Target: D-ribose pyranase

Target sequence: MMRGRLLHPPLLAALGAAGHGAQILVCDANYPASTQSPPGAPRIHLNLAPGLVDAVRVTEVIAGAVPIEAGTVMAPNQDGPYAVGSDPDIFAEFARVLRAEGGPTQLDRLHRWDFYRAAGAPEVAAVVVTGEERLYGNLLLRIGVVRARG

Starting binder sequence: GLEEILEIFLSNPENVEKLAYYARNDLGKLRKFVEKFGAKYGFTEKQINKLLDDLMDYYEQFIAQ

Computed backbone of the complex, before any changes:
Amino acid sequence: MMRGRLLHPPLLAALGAAGHGAQILVCDANYPASTQSPPGAPRIHLNLAPGLVDAVRVTEVIAGAVPIEAGTVMAPNQDGPYAVGSDPDIFAEFARVLRAEGGPTQLDRLHRWDFYRAAGAPEVAAVVVTGEERLYGNLLLRIGVVRARG
Amino acid sequence: GLEEILEIFLSNPENVEKLAYYARNDLGKLRKFVEKFGAKYGFTEKQINKLLDDLMDYYEQFIAQ
């Protein structure tokens, strides 16, 4: 039995195979992973039941296992007749768990269609499908470097 | 402008049916469908992206529920 916070063998294998600059997509239950992810990247299904394995907890576990240098969210439409007008609450939760693990202090943002393009890029080494029920629960993580401490 | 064209798109039941189907099943086909629609109005890529954003907000609020 592994002693770390991450026990899931396929996810451990994917993170272990990934290197500096590789990306991990953590996506919500509504994300179109079958069409908006790289065809060669493993899709790791953690979506056992709605809301049970949420994207924030998955992000926390990943950030505890590998260094994270950047996180990108899908920015909501800010104007237009149907725009919601404010950031989704989950963005603050993503930022909090990344900061707690020594990661970025701010999230990058991409417009929806740019997010899909980034999430389909060859640099995306794995797609982690969660049971997250909140809209905009998608986070593209970039793995940083392990640095020697003096 | 763009809001008027959005209203024209949504006023056609066939467009709404395609929005519902493509947003659920094939975002690439949704983009192509909207590009074909916007070509009638000379839309730039930025205008197409904005129209797509507005349509996805509509879908999420009124169709996907």
């Amino acid at each position: 039995m592994m002693r770390g916070r991450l026990l899931h063998p396929p996810l451990l294998a994917a993170l272990g195979a990934a290197g500096h600059g590789a990306q991990i997509l953590v996506c919500d239950a509504n994300y179109p992973a079958s069409t908006q992810s790289p065809p060669g990247a493993p899709r790791i299904h953690l979506n056992l039941a709605p809301g049970l394995v949420d994207a924030v907890r998955v992000t926390e576990v990943i950030a505890g296992a590998v260094p994270i240098e950047a996180g990108t969210v899908m920015a909501p439409n800010q104007d237009g007749p149907y725009a919601v007008g404010s950031d989704p609450d989950i963005f603050a939760e993503f930022a909090r768990v990344l900061r707690a693990e020594g990661g970025p202090t701010q999230l990058d943002r991409l417009h929806r269609w740019d997010f899909y393009r980034a999430a389909g890029a060859p640099e995306v080494a794995a797609v982690v499908v969660t049971g997250e029920e909140r809209l905009y629960g998608n986070l593209l993580l970039r793995i940083g470097v392990v640095r020697a401490r003096g | 402008g763009l809001e008027e064209i959005l209203e024209i798109f949504l006023s056609n039941p066939e467009n709404v049916e395609k929005l519902a189907y493509y947003a659920r099943n094939d975002l690439g086909k949704l983009r192509k469908f909207v590009e074909k629609f916007g070509a009638k109005y000379g839309f730039t890529e930025k205008q197409i992206n904005k129209l797509l954003d507005d349509l996805m907000d509509y879908y999420e609020q009124f169709i996907a529920q």

All structures and binding outcomes here are computed predictions, with no experimental measurements behind them.

## Mutant 1: L10Y+L52A+D53E

The starting binder is the first template. Its L10 (helix 1) rests on target Y82; in helix 4, L52 lies against target W113 and D53 hydrogen-bonds to target H111 and W113. Would L10Y+L52A+D53E hurt predicted binding?

Result: Yes, it is predicted to hurt badly, and the template stays. No reliable binding pose emerges. Shrinking leucine and lengthening aspartate may spoil the fit around target W113, but no single change can be blamed.

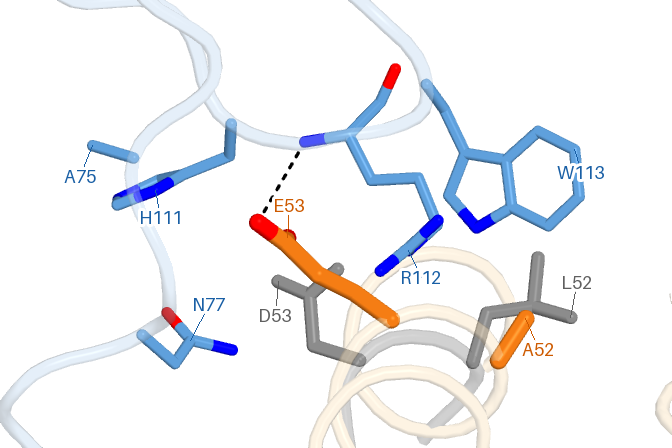
D53E and L52A near target H111, R112 and W113, with old side chains gray, new ones orange and target residues blue. Each close-up shows one of several predicted models, with close polar atoms joined by dashes; the discussion ignores those that don't recur across predictions.

## Mutant 2: Y58S

Binder Y58 (helix 4) leans on target Y82. Is predicted binding enhanced by Y58S?

Result: No, it is greatly diminished, and the binder cannot be placed with confidence. Serine is probably too small and polar to replace the contact between two aromatic rings.

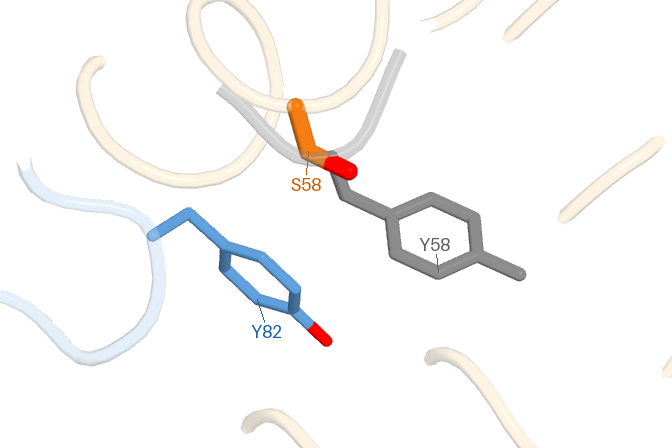
Y58S beside target Y82.

## Mutant 3: D57W+Y58F+E60L

In helix 4, D57 hydrogen-bonds to target N77, D57 and Y58 touch target Y82, and E60 forms a salt bridge with target R112. Is it correct to expect D57W+Y58F+E60L to outperform the template?

Result: No, it is predicted to underperform severely, with no dependable pose. Losing two acidic groups with polar partners may contribute, although the changes are not separated.

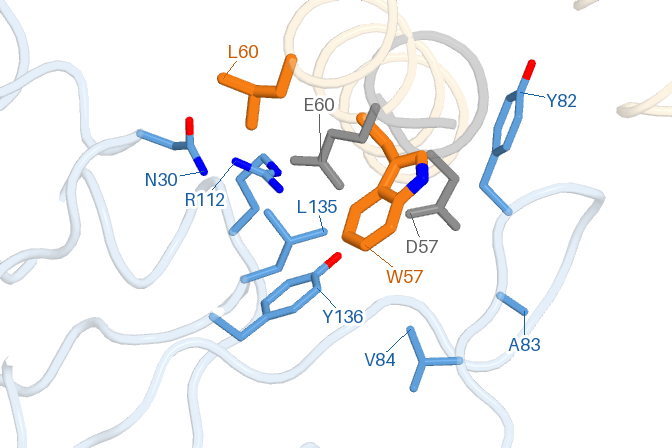
D57W and E60L near target Y82, R112 and L135.

## Mutant 4: L10F+R31L+D53L

Binder L10 contacts target Y82, R31 (helix 3) grazes target W113, and D53 hydrogen-bonds to target H111 and W113. Is weaker binding expected from L10F+R31L+D53L?

Result: Yes, much weaker binding is predicted, and the placement becomes uncertain. Leucine cannot make the side-chain hydrogen bonds of D53, which is one possible cause.

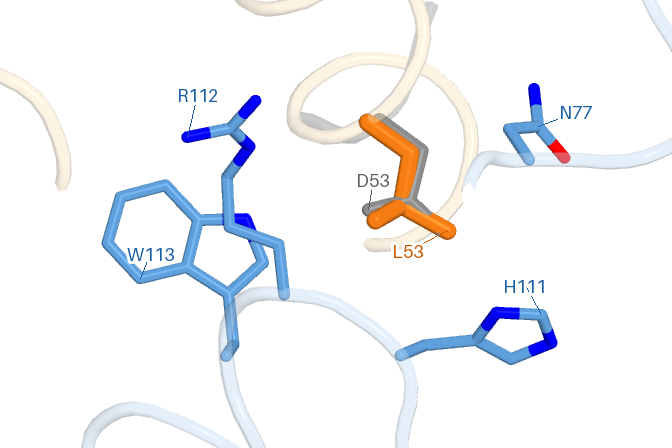
D53L near target N77, H111 and W113.

## Mutant 5: L52K

Binder L52 sits against target W113. Would L52K be expected to hurt how the binder sticks?

Result: Yes, it should hurt a great deal. No convincing complex forms, probably because a charged lysine is a poor substitute for leucine against the largely nonpolar indole ring.

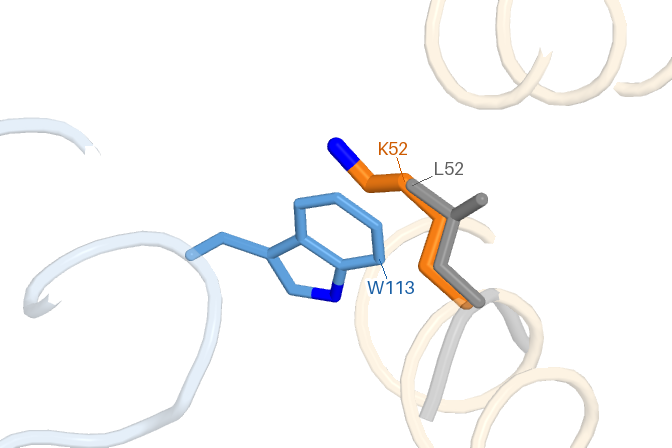
L52K, laid onto the template's pose, beside target W113.

## Mutant 6: N49E

Binder N49 (helix 4) only brushes target W113. Is modelled binding enhanced by N49E?

Result: Yes, it is enhanced, and this mutant becomes the template. E49 lies against target H111 and W113, suggesting that the longer side chain reaches surface that asparagine mostly misses.

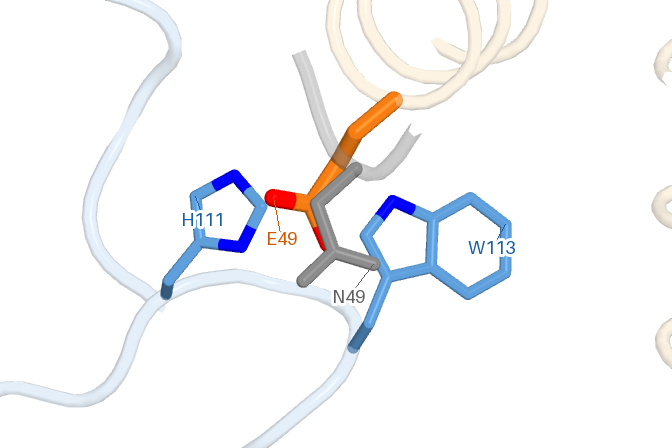
N49E beside target H111 and W113.

## Mutant 7: E14K

Binder E14 (helix 2) has no lasting contact with the target. Is it fair to say that E14K beats the template in predicted binding?

Result: No, performance is on par, and the change is not kept. K14 makes no steady contact either, which likely explains why reversing the charge matters little.

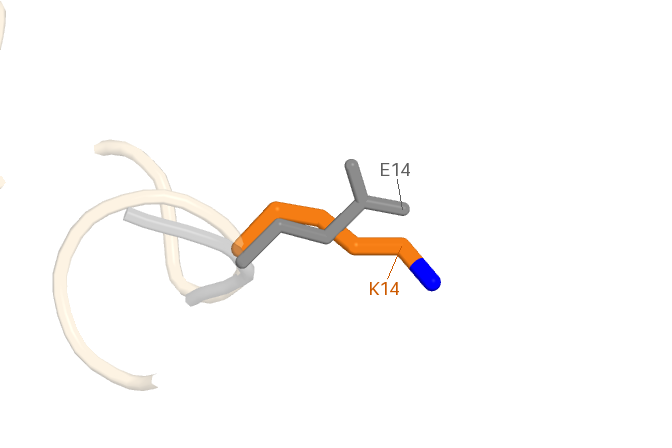
E14K, with no target residue close enough to be drawn.

## Mutant 8: L6I+D53S+M56Y

Binder L6 (helix 1) rests on target P81 and Y82. D53 hydrogen-bonds to target H111 and W113, and M56 (helix 4) touches target R112 and W113. Would L6I+D53S+M56Y be expected to bind less well than the template?

Result: Yes, far weaker binding is predicted, without a trustworthy pose. Serine may fall short of aspartate's partners, or the reshaped side chains at 6 and 56 may fit poorly.

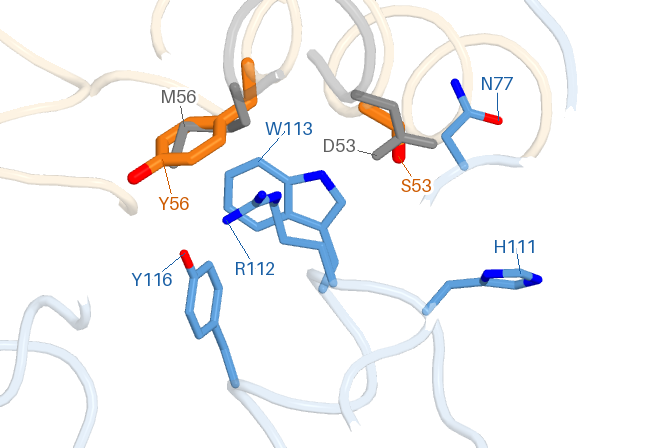
D53S and M56Y near target H111, R112 and W113.

## Mutant 9: L27H+E49P+K50V

Binder L27 (helix 3) contacts target Q36, W113 and Y116, while E49 touches target H111 and W113. K50 (helix 4) hydrogen-bonds to target N77 and the D79 backbone, and pairs with that aspartate's charge. Would L27H+E49P+K50V hurt predicted binding?

Result: Yes, severely, and no clear pose remains. Proline may disturb helix 4, valine cannot form a salt bridge, and histidine makes a nonpolar contact more polar; any could contribute.

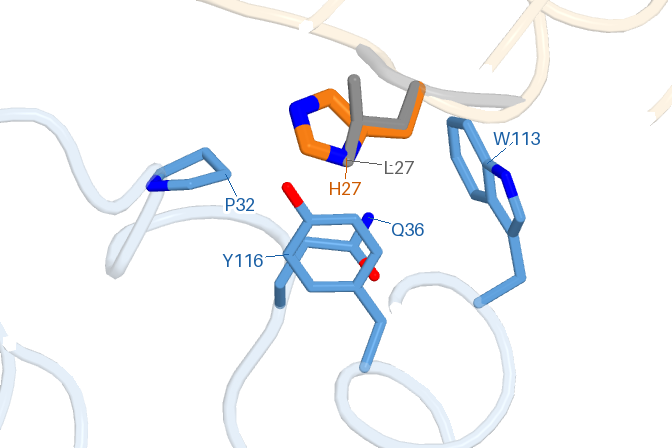
L27H, laid onto the template's pose, near target Q36, W113 and Y116.

## Mutant 10: L6M+D54E+F62Y

Binder L6 touches target P81 and Y82. In helix 4, D54 hydrogen-bonds to target N77 and F62 leans on target Y82. Does L6M+D54E+F62Y enhance computed binding?

Result: No, it is sharply diminished, and the binder's position is unresolved. Even conservative changes may upset the fit along this target loop when made together.

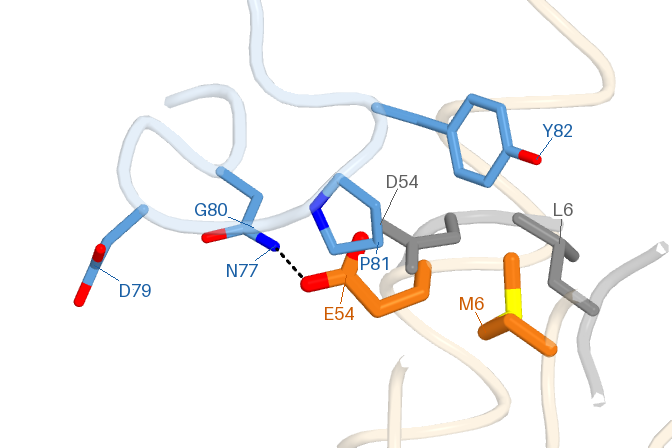
D54E and L6M near target N77, P81 and Y82.

## Mutant 11: N25R+L27M+L52I

Binder N25 (helix 2) grazes target T35, L27 contacts target Q36, W113 and Y116, and L52 rests on target W113. Is it correct to expect N25R+L27M+L52I to outperform the template?

Result: Yes, it is predicted to bind better and becomes the template. The pose shifts: M27 lies against target N30 and P32, R25 brushes target A29 and N30, and I52 stays on target W113. The backbones of binder A23 and M27 hydrogen-bond to target N30, and D53 settles against target N77 and W113.

Binder K50 and D54 lose their hydrogen bonds to target N77, and K50 loses its salt bridge. The new backbone bonds may outweigh these losses, though no one change earns the credit.

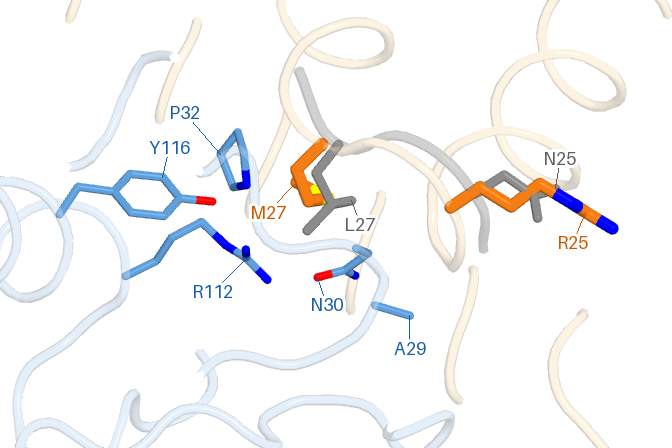
L27M and N25R near target A29, N30 and P32, with the old binder laid onto the new pose.

## Mutant 12: A64R

Binder A64, in the loop after helix 4, makes no steady target contact. Is weaker binding expected from A64R?

Result: Yes, weaker binding is predicted, so the template stays. R64 only skims target R134, while binder R24 gains a salt bridge to target E133. Repulsion from target R134 is possible, but the contacts do not clearly explain the loss.

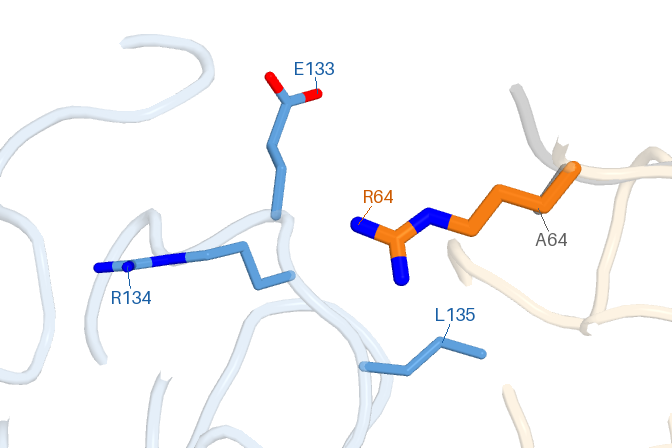
A64R near target E133, R134 and L135.

## Mutant 13: R31I

Binder R31 makes only glancing contact with target W113. Would R31I hurt predicted binding?

Result: No, it should actually help, and this mutant becomes the template. I31 sits against target W113, whose ring probably suits a compact hydrophobic neighbor better than a charged one. The backbone of binder E49 gains a hydrogen bond to that tryptophan, K50 regains its salt bridge to target D79, and D54 its hydrogen bond to target N77.

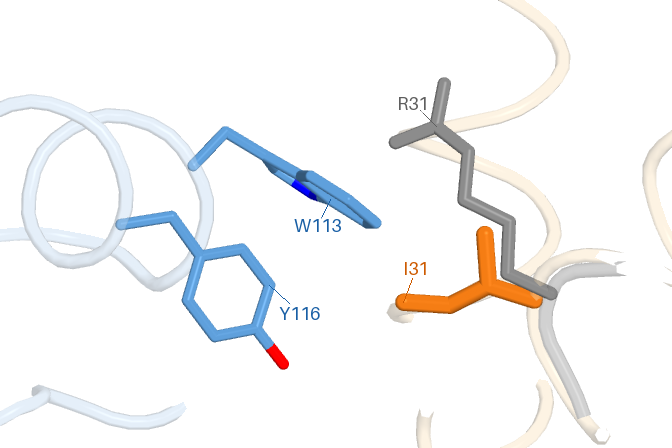
R31I beside target W113 and Y116.

## Mutant 14: E49G+D53L+Y58M

Binder E49 and D53 both touch and hydrogen-bond to target W113. D53 also contacts target N77 and forms a salt bridge with target R112, while Y58 rests on target Y82. Is predicted binding enhanced by E49G+D53L+Y58M?

Result: No, it is greatly diminished, with no credible pose. Glycine may loosen the helix, while the other changes remove a charge pair and an aromatic ring; their shares are unknown.

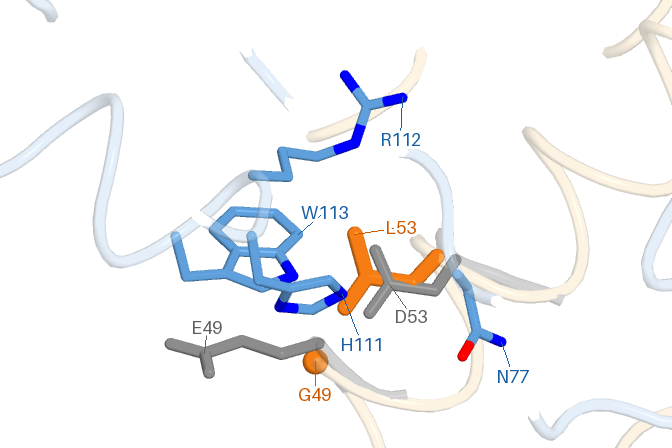
D53L and E49G, laid onto the template's pose, near target N77, R112 and W113.

## Mutant 15: D54W

Binder D54 hydrogen-bonds to target N77 and touches target P81. Is it fair to expect D54W to outperform the template?

Result: No, predicted binding is on par, and the template stays. W54 lies over target G80 and P81, so the added packing may roughly repay the lost hydrogen bond.

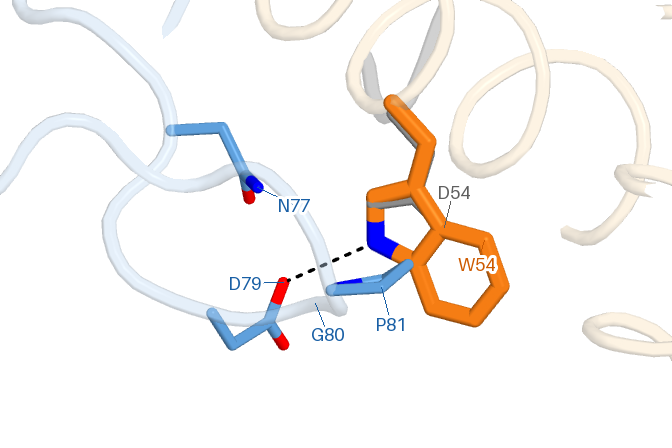
D54W near target N77, G80 and P81.

## Mutant 16: E49K+D54W+E60F

Binder E49 engages target W113, D54 meets target N77 and P81, and E60 now rests on target V84 and L135. Would E49K+D54W+E60F be expected to bind less well?

Result: Yes, much weaker binding is predicted. The pose shifts, leaving K49 on target W113 but W54 and F60 without stable partners. Despite new contacts with target P32, S34 and R112, binder L6 and L10 leave target Y82, and A23 loses its bond to target N30. Since D54W alone is tolerated, the other changes or the combination are likely responsible.

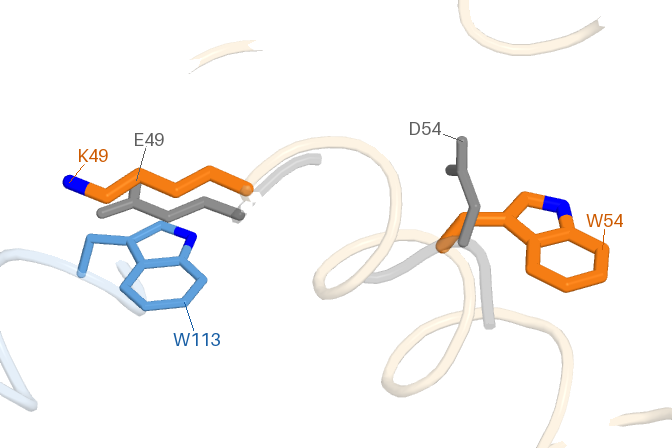
D54W and E49K with target W113, the old binder laid onto the new pose.

## Mutant 17: F9Y+I31R+E49D

Binder F9 (helix 1) has no persistent target contact, while I31 and E49 both lie against target W113. Would F9Y+I31R+E49D be expected to hurt binding?

Result: Yes, it is predicted to hurt badly. Y9 remains unengaged, and R31 and D49 scarcely reach target W113. Binder L6, R24 and M56 gain contacts, but both backbone bonds to target N30 disappear. A looser hold on the tryptophan is a plausible cause, consistent with mutants 6 and 13.

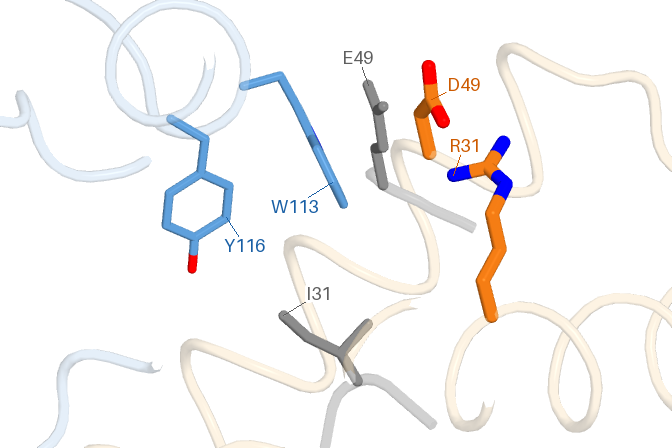
E49D and I31R near target W113 and Y116.

## Mutant 18: R24Q

Binder R24 (helix 2) hydrogen-bonds to the backbone of target E133. Is modelled binding enhanced by R24Q?

Result: No, it is essentially unaltered, and the template stays. Q24 bonds to the same backbone, suggesting that this contact needs no positive charge.

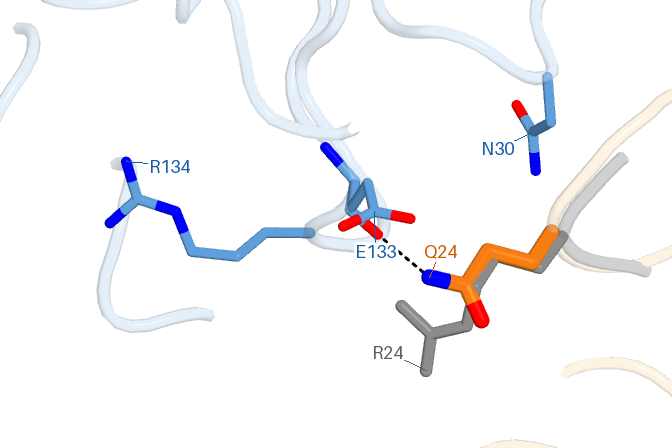
R24Q near target N30, E133 and R134.

## Mutant 19: R24Q+D54W+A64R

Binder R24 bonds to the backbone of target E133, D54 meets target N77 and P81, and A64 has no steady partner. Is it correct to expect R24Q+D54W+A64R to outperform the template?

Result: Yes, it is predicted to bind better, and all three changes are kept. Q24 and R64 both hydrogen-bond to the backbone of target E133, R64 lies against target L135, and W54 covers target G80 and P81. Binder L6 gains contact with target P81, and Q61 with target V84.

None of these changes helps alone. Perhaps removing the charge at 24 lets R64 settle nearby, but that pair is not tested without D54W.

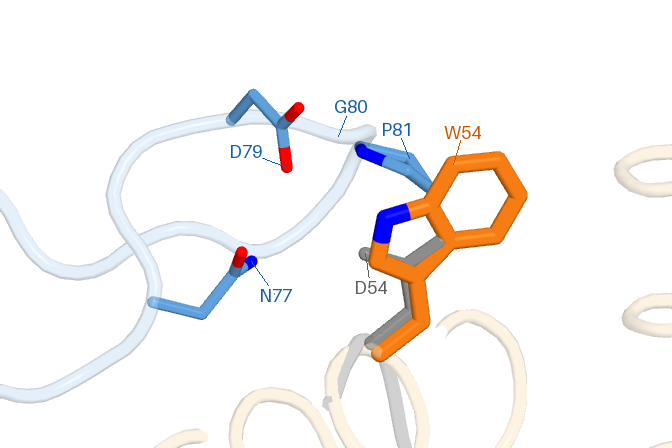
D54W beside target D79, G80 and P81.

## What the target favors

The best predicted binder is mutant 19, far ahead of the starting design. It carries R24Q+N25R+L27M+R31I+N49E+L52I+D54W+A64R.

Final binder sequence: GLEEILEIFLSNPENVEKLAYYAQRDMGKLIKFVEKFGAKYGFTEKQIEKLIDWLMDYYEQFIRQ

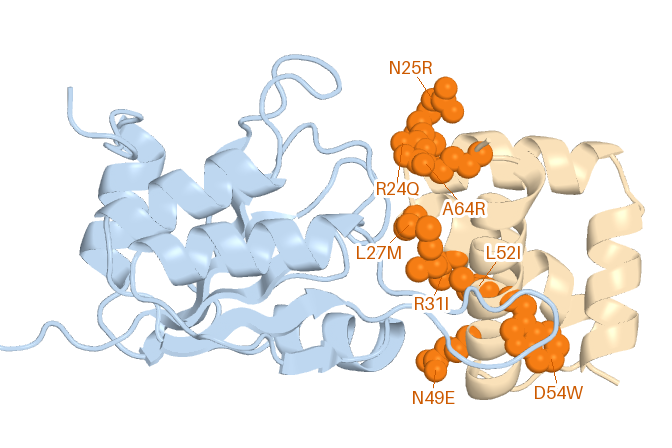
The whole final complex, with the target pale blue, the binder pale orange and side chains that differ from the start as orange spheres.

The predictions favor a binder that holds two aromatic target residues, W113 and Y82. Around target W113, they favor aliphatic side chains at binder positions 31 and 52, glutamate's reach at 49, and aspartate at 53, which also pairs with target R112. Around target Y82, they favor keeping the ring of binder Y58, supported by hydrophobic L6, L10 and F62. Single changes back the preferences at 31, 49, 52 and 58; the others rest on contacts and combined changes.

The favored pose also joins the backbones of binder A23 and M27 to target N30, K50 to target D79, and D57 to target N77. Position 54 accepts aspartate or tryptophan, and arginine at 64 is favored only alongside Q24 and W54.

The predictions argue against a positive charge at 31 or 52, a small polar residue at 58, and combinations that replace D53 or strip helix 4 of its polar contacts.